# Mutations in a minibinder against a zinc finger CHC2-type domain-containing protein

The target was a bacterial zinc finger CHC2-type domain-containing protein, possibly a single domain of it.

Target sequence: MRYFSDDLLRRLRNQIAFIGLFNRLAWPHKRRGDQLAFLCPRCGETHSAINPRTNLARCFHCQTNFNPIDFTMSARECDFVEAVHYLAPMLPGEENLTPLE

Starting binder sequence: MLLEYLKYLSEDQVEWFFIYIRIIAYEYENEEAEKAITKEEFEELMKTKSKEEVFEEMLRRVEKLPKEIAELILKLAEEFIKEAMNQ

Here is the predicted structure of the unmutated complex.
Amino acid sequence: MRYFSDDLLRRLRNQIAFIGLFNRLAWPHKRRGDQLAFLCPRCGETHSAINPRTNLARCFHCQTNFNPIDFTMSARECDFVEAVHYLAPMLPGEENLTPLE
Amino acid sequence: MLLEYLKYLSEDQVEWFFIYIRIIAYEYENEEAEKAITKEEFEELMKTKSKEEVFEEMLRRVEKLPKEIAELILKLAEEFIKEAMNQ
């Protein structure tokens, strides 16, 4: 079994935008003013938002915070390893394209 | 007292409180709540004041809102303080 580098996990938490994840999952979401609301995968309520600075999603009904790994685990009902494999192809290509000096 | 526990709040909780104010303002279509604190004001406050001072200022503005709206928002403040005290 491969284990994951700290750098990979940090990138999965911080560089995967929830709008992209919601679109890939076909997960119910909509704009609510200046916020992005989503269906909570834990409790099914929609009183929710994204903090783009921290890249965390929160359901205010059940008071659960999700990073993209947590969200994927809950939404797909999968474990951590499965979520990492699901998310890794979504990482931005910019770091793979960054030139060396 | 609420104020004596503010030191336990995380910066993340302060940001979520701001976001919640914005959500409630939108949901209730209330002009006073929409103007209670803008994104620009929040960002400036966070640059110039401590997280405790920012949270206090938001509480002061929330307390001036219509009762139904204020009660919803202040319930989240209570939850955050409980979470912080238990950490």

All structures and binding effects described here were computed rather than measured.

## Step 1: Y20A

The starting design served as the first baseline. Y20A removed a ring in binder helix 2 that rested against target H47 and F60. The variant was predicted to bind far more loosely. No reliable pose emerged, but alanine was presumably too small to cover those two aromatic side chains.

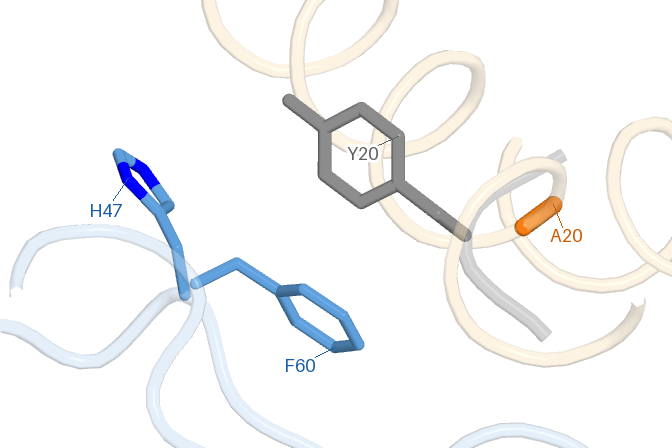
Y20A beside target H47 and F60, with the old side chain gray, the new one orange and target residues blue. Dashes in these pictures mark polar contacts in a single prediction; the text counts only contacts that most of the models share.

## Step 2: F80Y

F80Y added a hydroxyl to a ring in binder helix 6 that lay against target R58. Applied to the baseline, it was predicted to disfavor binding. The complex could not be modelled confidently, though the added polar tip may have fitted poorly beside the arginine.

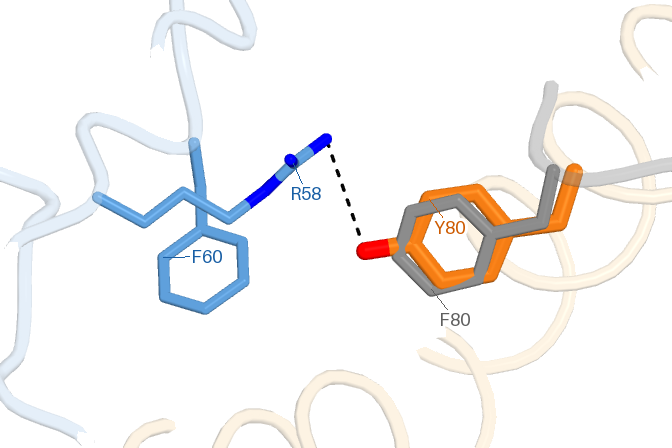
F80Y with target R58 and F60.

## Step 3: I24Y

I24Y enlarged a helix 2 residue that only grazed target H47. The mutation was predicted to weaken binding. The variant's placement was uncertain, and the marginal original contact did not explain the loss.

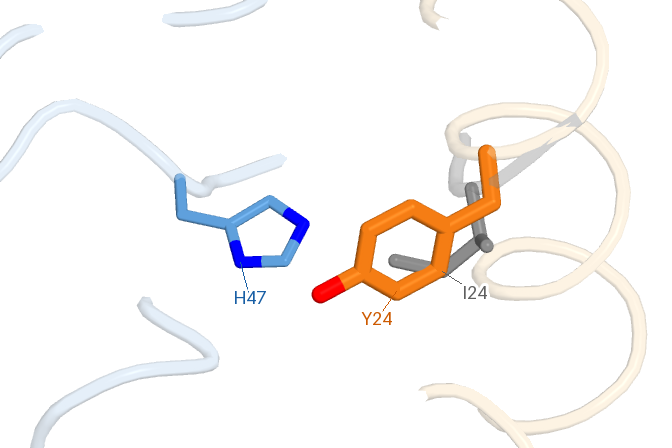
I24Y beside target H47.

## Step 4: D12E

D12E lengthened an acidic side chain in helix 2 that formed a salt bridge with target R53. The variant was predicted to bind more tightly and became the baseline. E12 gave up that bridge and lightly brushed target N51, T54 and L56. Elsewhere, binder E79 gained a hydrogen bond to target Q63, while binder I23 lost target A49. The benefit may have come from a small resettling of the whole interface.

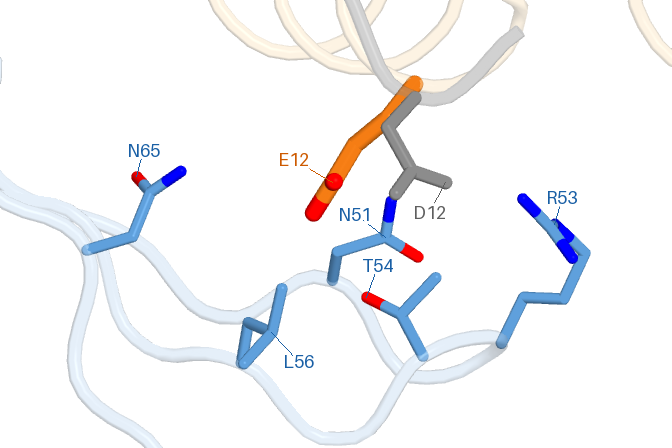
D12E among target N51, R53, T54 and L56.

## Step 5: I23R

I23R placed a charge in helix 2 where isoleucine had nestled against target Q35 and F60. On the new baseline, it was expected to disfavor binding strongly. No dependable pose was obtained; a long, charged side chain probably suited this partly nonpolar site poorly.

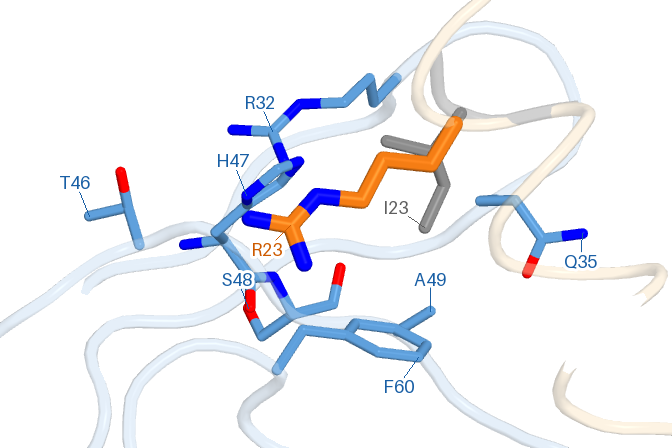
I23R laid onto the earlier design's pose, near target R32, Q35, H47 and F60.

## Step 6: W16H

W16H shrank the helix 2 tryptophan, which spread across target A49, I50, N51, L56, A57, R58 and F60. It greatly weakened predicted binding. The variant could not be placed reliably, but the smaller, more polar ring likely left much of this strand surface uncovered.

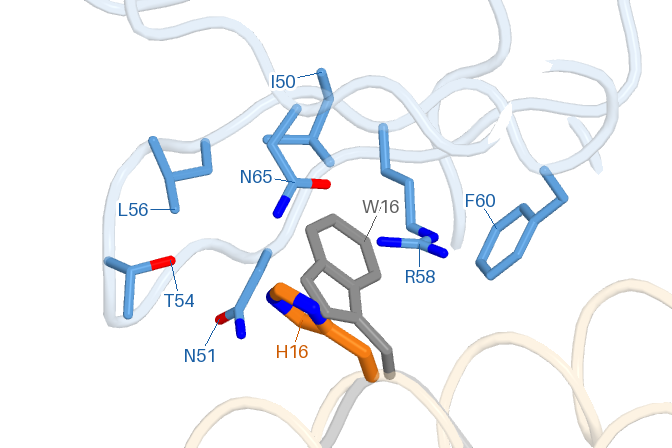
W16H laid onto the earlier design's pose, near target I50, N51, L56, R58 and F60.

## Step 7: W16E

W16E put an acid in place of the same tryptophan, whose contacts included the basic target R58. Modelled binding was far looser than the baseline's, again without a trustworthy pose. Together, the two substitutions suggested that the site needed a broad, largely nonpolar ring, for which a possible charge pair was no substitute.

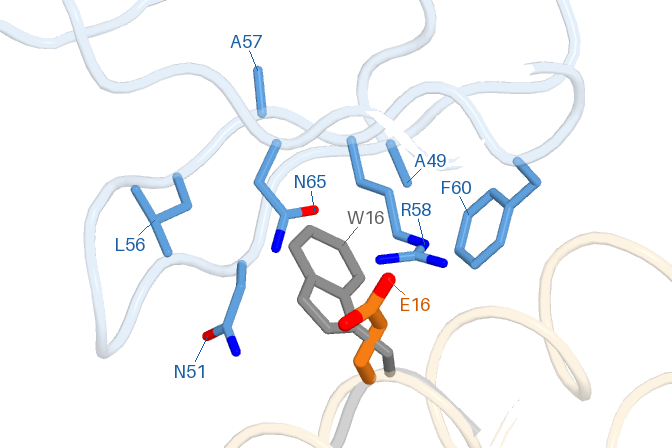
W16E laid onto the earlier design's pose, near target A49, N51, L56, R58 and F60.

## Step 8: I23L

I23L moved the branch point of the binder side chain that touched target Q35 and F60. Applied to the baseline, it was predicted to favor binding, and it was carried forward with D12E. L23 kept target F60 and exchanged Q35 for R32 and H47. Branching farther from the backbone apparently fitted this site better, and leucine's greater helix propensity may also have helped.

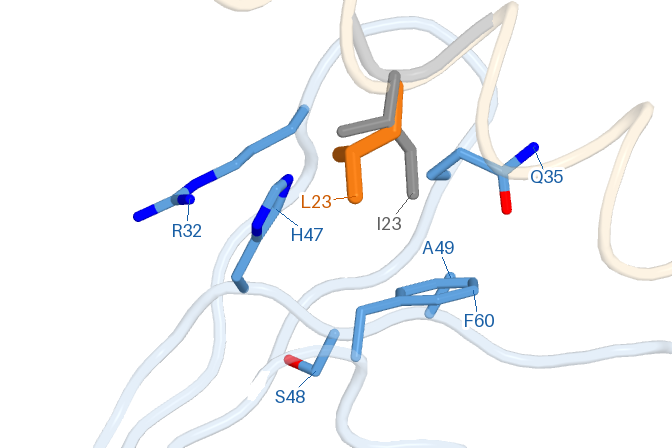
I23L among target R32, Q35, H47 and F60.

## Step 9: I19Y

I19Y introduced a ring in helix 2 where isoleucine met target Q35 and N51. It weakened computed binding. Y19 kept target N51 and reached P52 but left Q35, while binder Y20 lost target H47 and binder L23 lost target R32. The extra bulk may have nudged the helix away from its neighboring contacts.

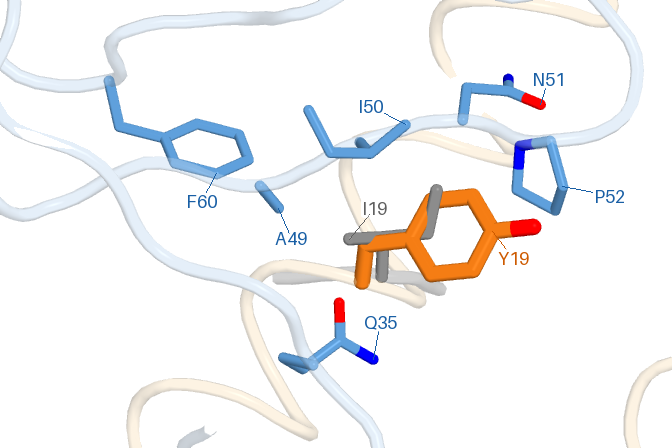
I19Y with target Q35, N51 and P52.

## Step 10: Y20R

Y20R exchanged the binder ring lying on target H47 and F60 for a flexible cation. The variant was expected to bind more loosely than the baseline. R20 retained only target F60; binder L23 and E27 also lost target H47, and binder W16 lost target A57. As with alanine, removing the ring seemed to unsettle the surrounding interface.

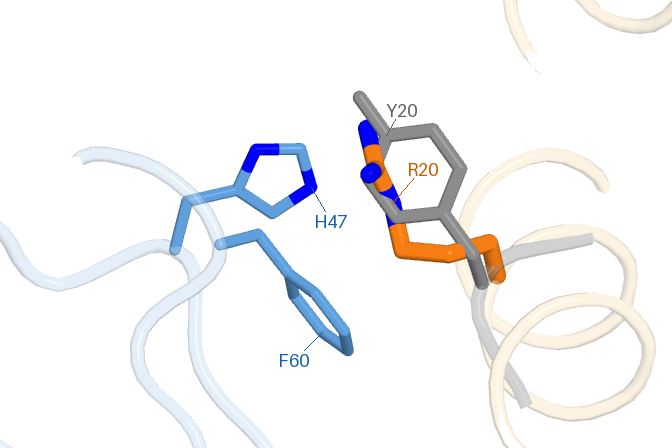
Y20R beside target H47 and F60.

## Step 11: F80Y

F80Y was tried again, now alongside D12E and I23L, where binder F80 still leaned on target R58. On this baseline it was predicted to disfavor binding strongly. Y80 made only glancing contact with the arginine, consistent with the hydroxyl disturbing the ring's fit.

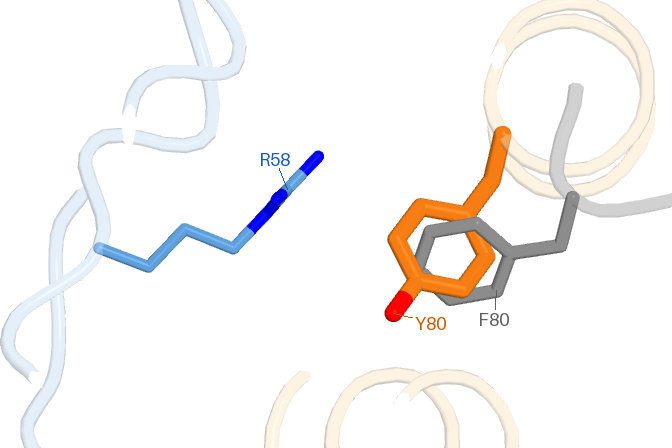
F80Y beside target R58.

## Step 12: L23F

L23F enlarged the binder leucine seated among target R32, H47 and F60. The mutation was predicted to weaken binding greatly. No convincing pose remained, so crowding by the rigid ring could only be inferred, although the similar result for arginine also pointed to limited room.

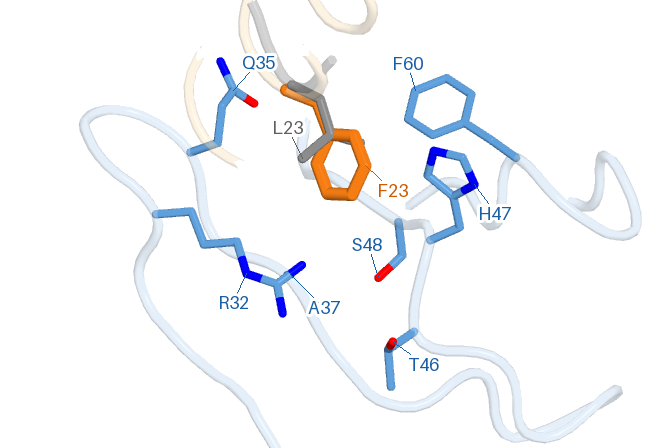
L23F among target R32, Q35, H47 and F60.

## Step 13: L76R

L76R replaced a helix 6 leucine that touched target F60. Predicted binding was looser than the baseline's. R76 hydrogen-bonded to the backbone of F60, and binder F80 gained contact with the same target residue, but binder E79 lost its bond to target Q63. The new interactions perhaps failed to repay that loss and the cost of desolvating a charge.

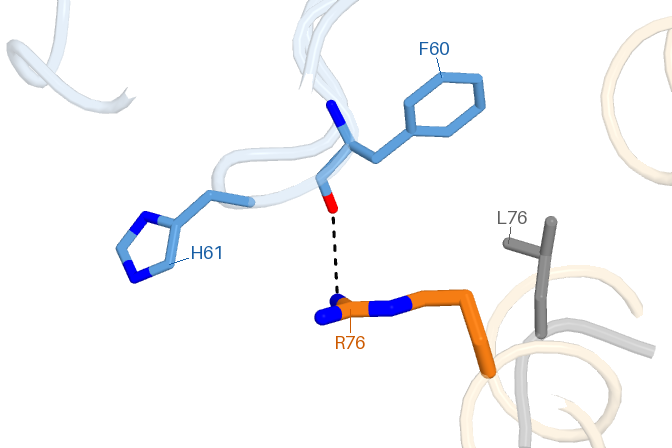
L76R with target F60 and H61.

## Step 14: E68K

E68K reversed the charge of a helix 6 residue with no persistent target contact. Applied to the baseline, it was computed to disfavor binding. K68 made no lasting contact either, so direct interactions offered no explanation. Longer-range repulsion from the target's arginines was one possibility.

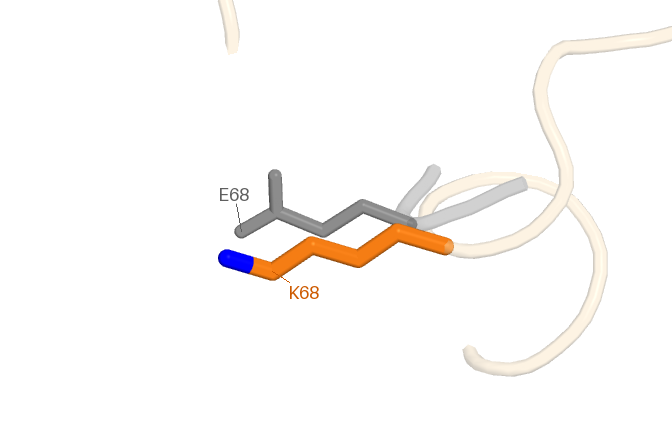
E68K, with no target residue close enough to be drawn.

## Step 15: Y26L

Y26L removed a helix 2 ring that covered target R32 and G33. It weakened modelled binding. L26 lay against target Q35 instead, while binder I19 lost that partner and binder L23 lost target R32. The leucine appeared to compete with a neighbor while leaving the tyrosine's site vacant.

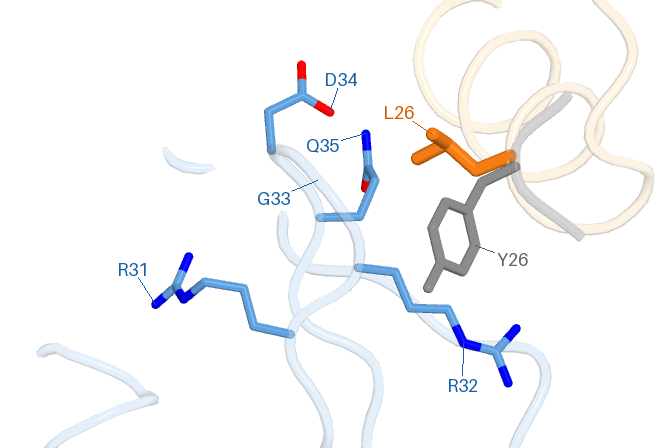
Y26L with target R32, G33 and Q35.

## Step 16: Y26S and F80Y

Y26S and F80Y together altered the binder ring on target R32 and G33 and the one on target R58. The variant was predicted to bind more loosely than the baseline. S26 touched target R32 and hydrogen-bonded to the backbone of R32 and G33, and Y80 hydrogen-bonded to target R58, but binder I19 lost target Q35. The new bonds apparently did not make up for lost packing. F80Y alone had fared worse still on this baseline, so the serine was not necessarily harmful.

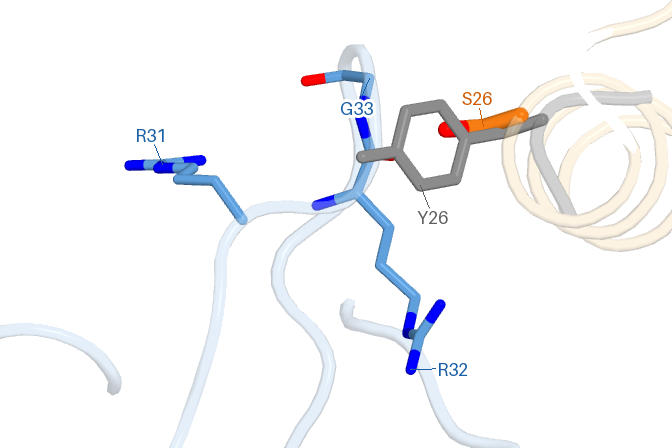
Y26S with target R31, R32 and G33.

## Step 17: I19Q and E79I

I19Q made the helix 2 contact with target Q35 and N51 polar, while E79I replaced the helix 6 acid bonded to target Q63. Applied to the baseline, the pair was expected to disfavor binding strongly. The pose was unresolved. Lost nonpolar packing at binder position 19 was a plausible cause, but neither mutation was tested alone.

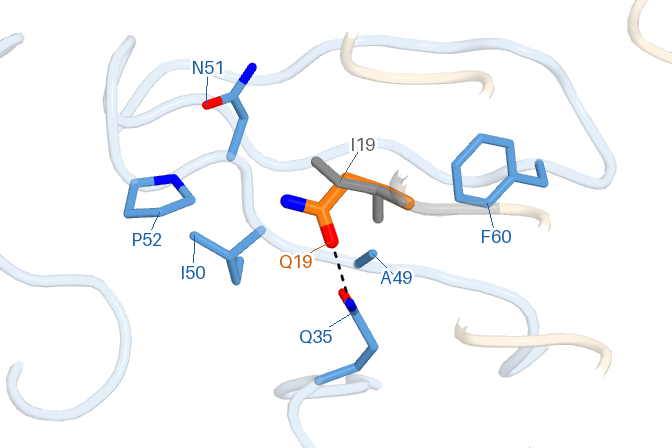
I19Q with target Q35, A49 and N51.

## Step 18: L76Q and E79I

L76Q and E79I changed the helix 6 leucine on target F60 and the glutamate bonded to target Q63. Together they greatly improved predicted binding, and both joined the baseline. Q76 took over the hydrogen bond to target Q63, while I79 packed against the same residue. This pairing of a neutral amide with a nonpolar neighbor may have shielded the bond from water, though the individual contributions could not be separated.

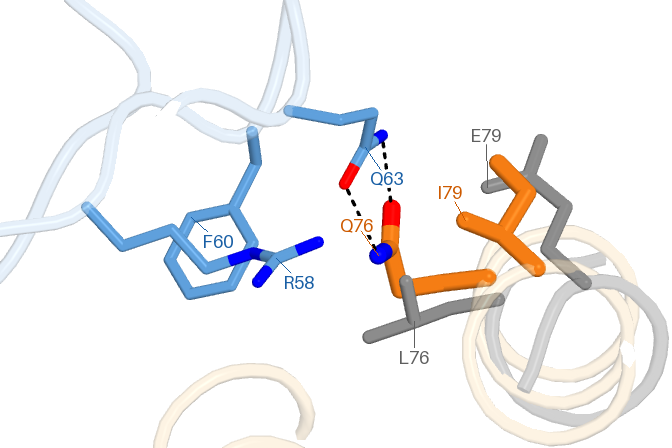
L76Q and E79I with target R58, F60 and Q63.

## Step 19: R22L and E83Q

R22L in helix 2 and E83Q in helix 6 neutralized the binder's salt-bridge partners for target D34 and R58, respectively. Computed binding was looser than the baseline's. L22 had no stable target contact, while Q83 held target R58 through a hydrogen bond. Lost charge pairing was the likely cause, although either mutation could have dominated.

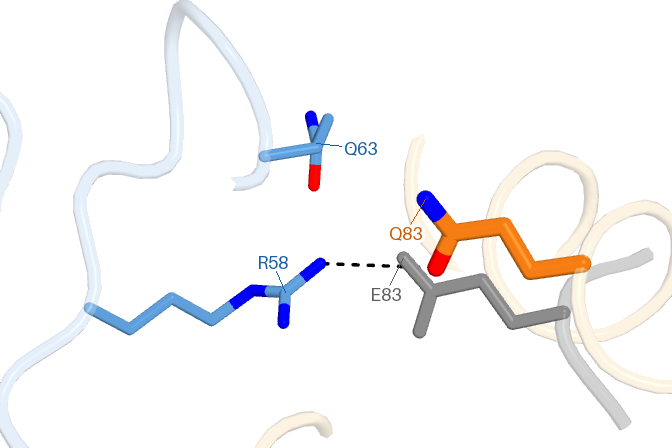
E83Q with target R58 and Q63.

## The design with D12E, I23L, L76Q and E79I

The highest-ranked variant was that of step 18. It was predicted to bind far better than the starting design, and its interface was modelled with confidence.

Final binder sequence: MLLEYLKYLSEEQVEWFFIYIRLIAYEYENEEAEKAITKEEFEELMKTKSKEEVFEEMLRRVEKLPKEIAELILKQAEIFIKEAMNQ

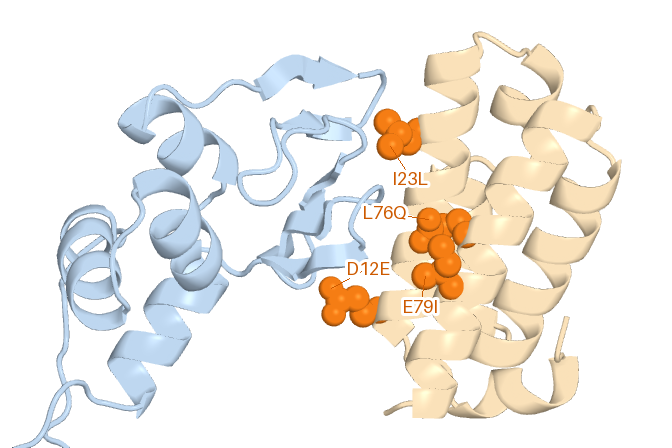
The final complex, with the target pale blue, the binder pale orange and side chains that differ from the start as orange spheres.

In binder helix 2, the predictions favored an aromatic and aliphatic core: tryptophan at 16 across the target's strands, tyrosine at 20 on target F60, isoleucine at 19 against target Q35 and N51, leucine at 23 among target R32, H47 and F60, and tyrosine at 26 over target R32 and G33. Glutamate was preferred to aspartate at 12, and in the final model it hydrogen-bonded to target T54. Binder E15, R22 and E27 paired with target R53, D34 and R32, respectively, although E15 and E27 were never varied.

In helix 6, the predictions favored glutamine at 76 together with isoleucine at 79 around target Q63, and phenylalanine at 80 with glutamate at 83 against target R58. They disfavored losing the large rings at binder positions 16 and 20, adding bulk at 19, 23 or 24, leucine at 26, tyrosine at 80, positive charge at 20, 23, 68 or 76, and neutralizing 22 and 83 together.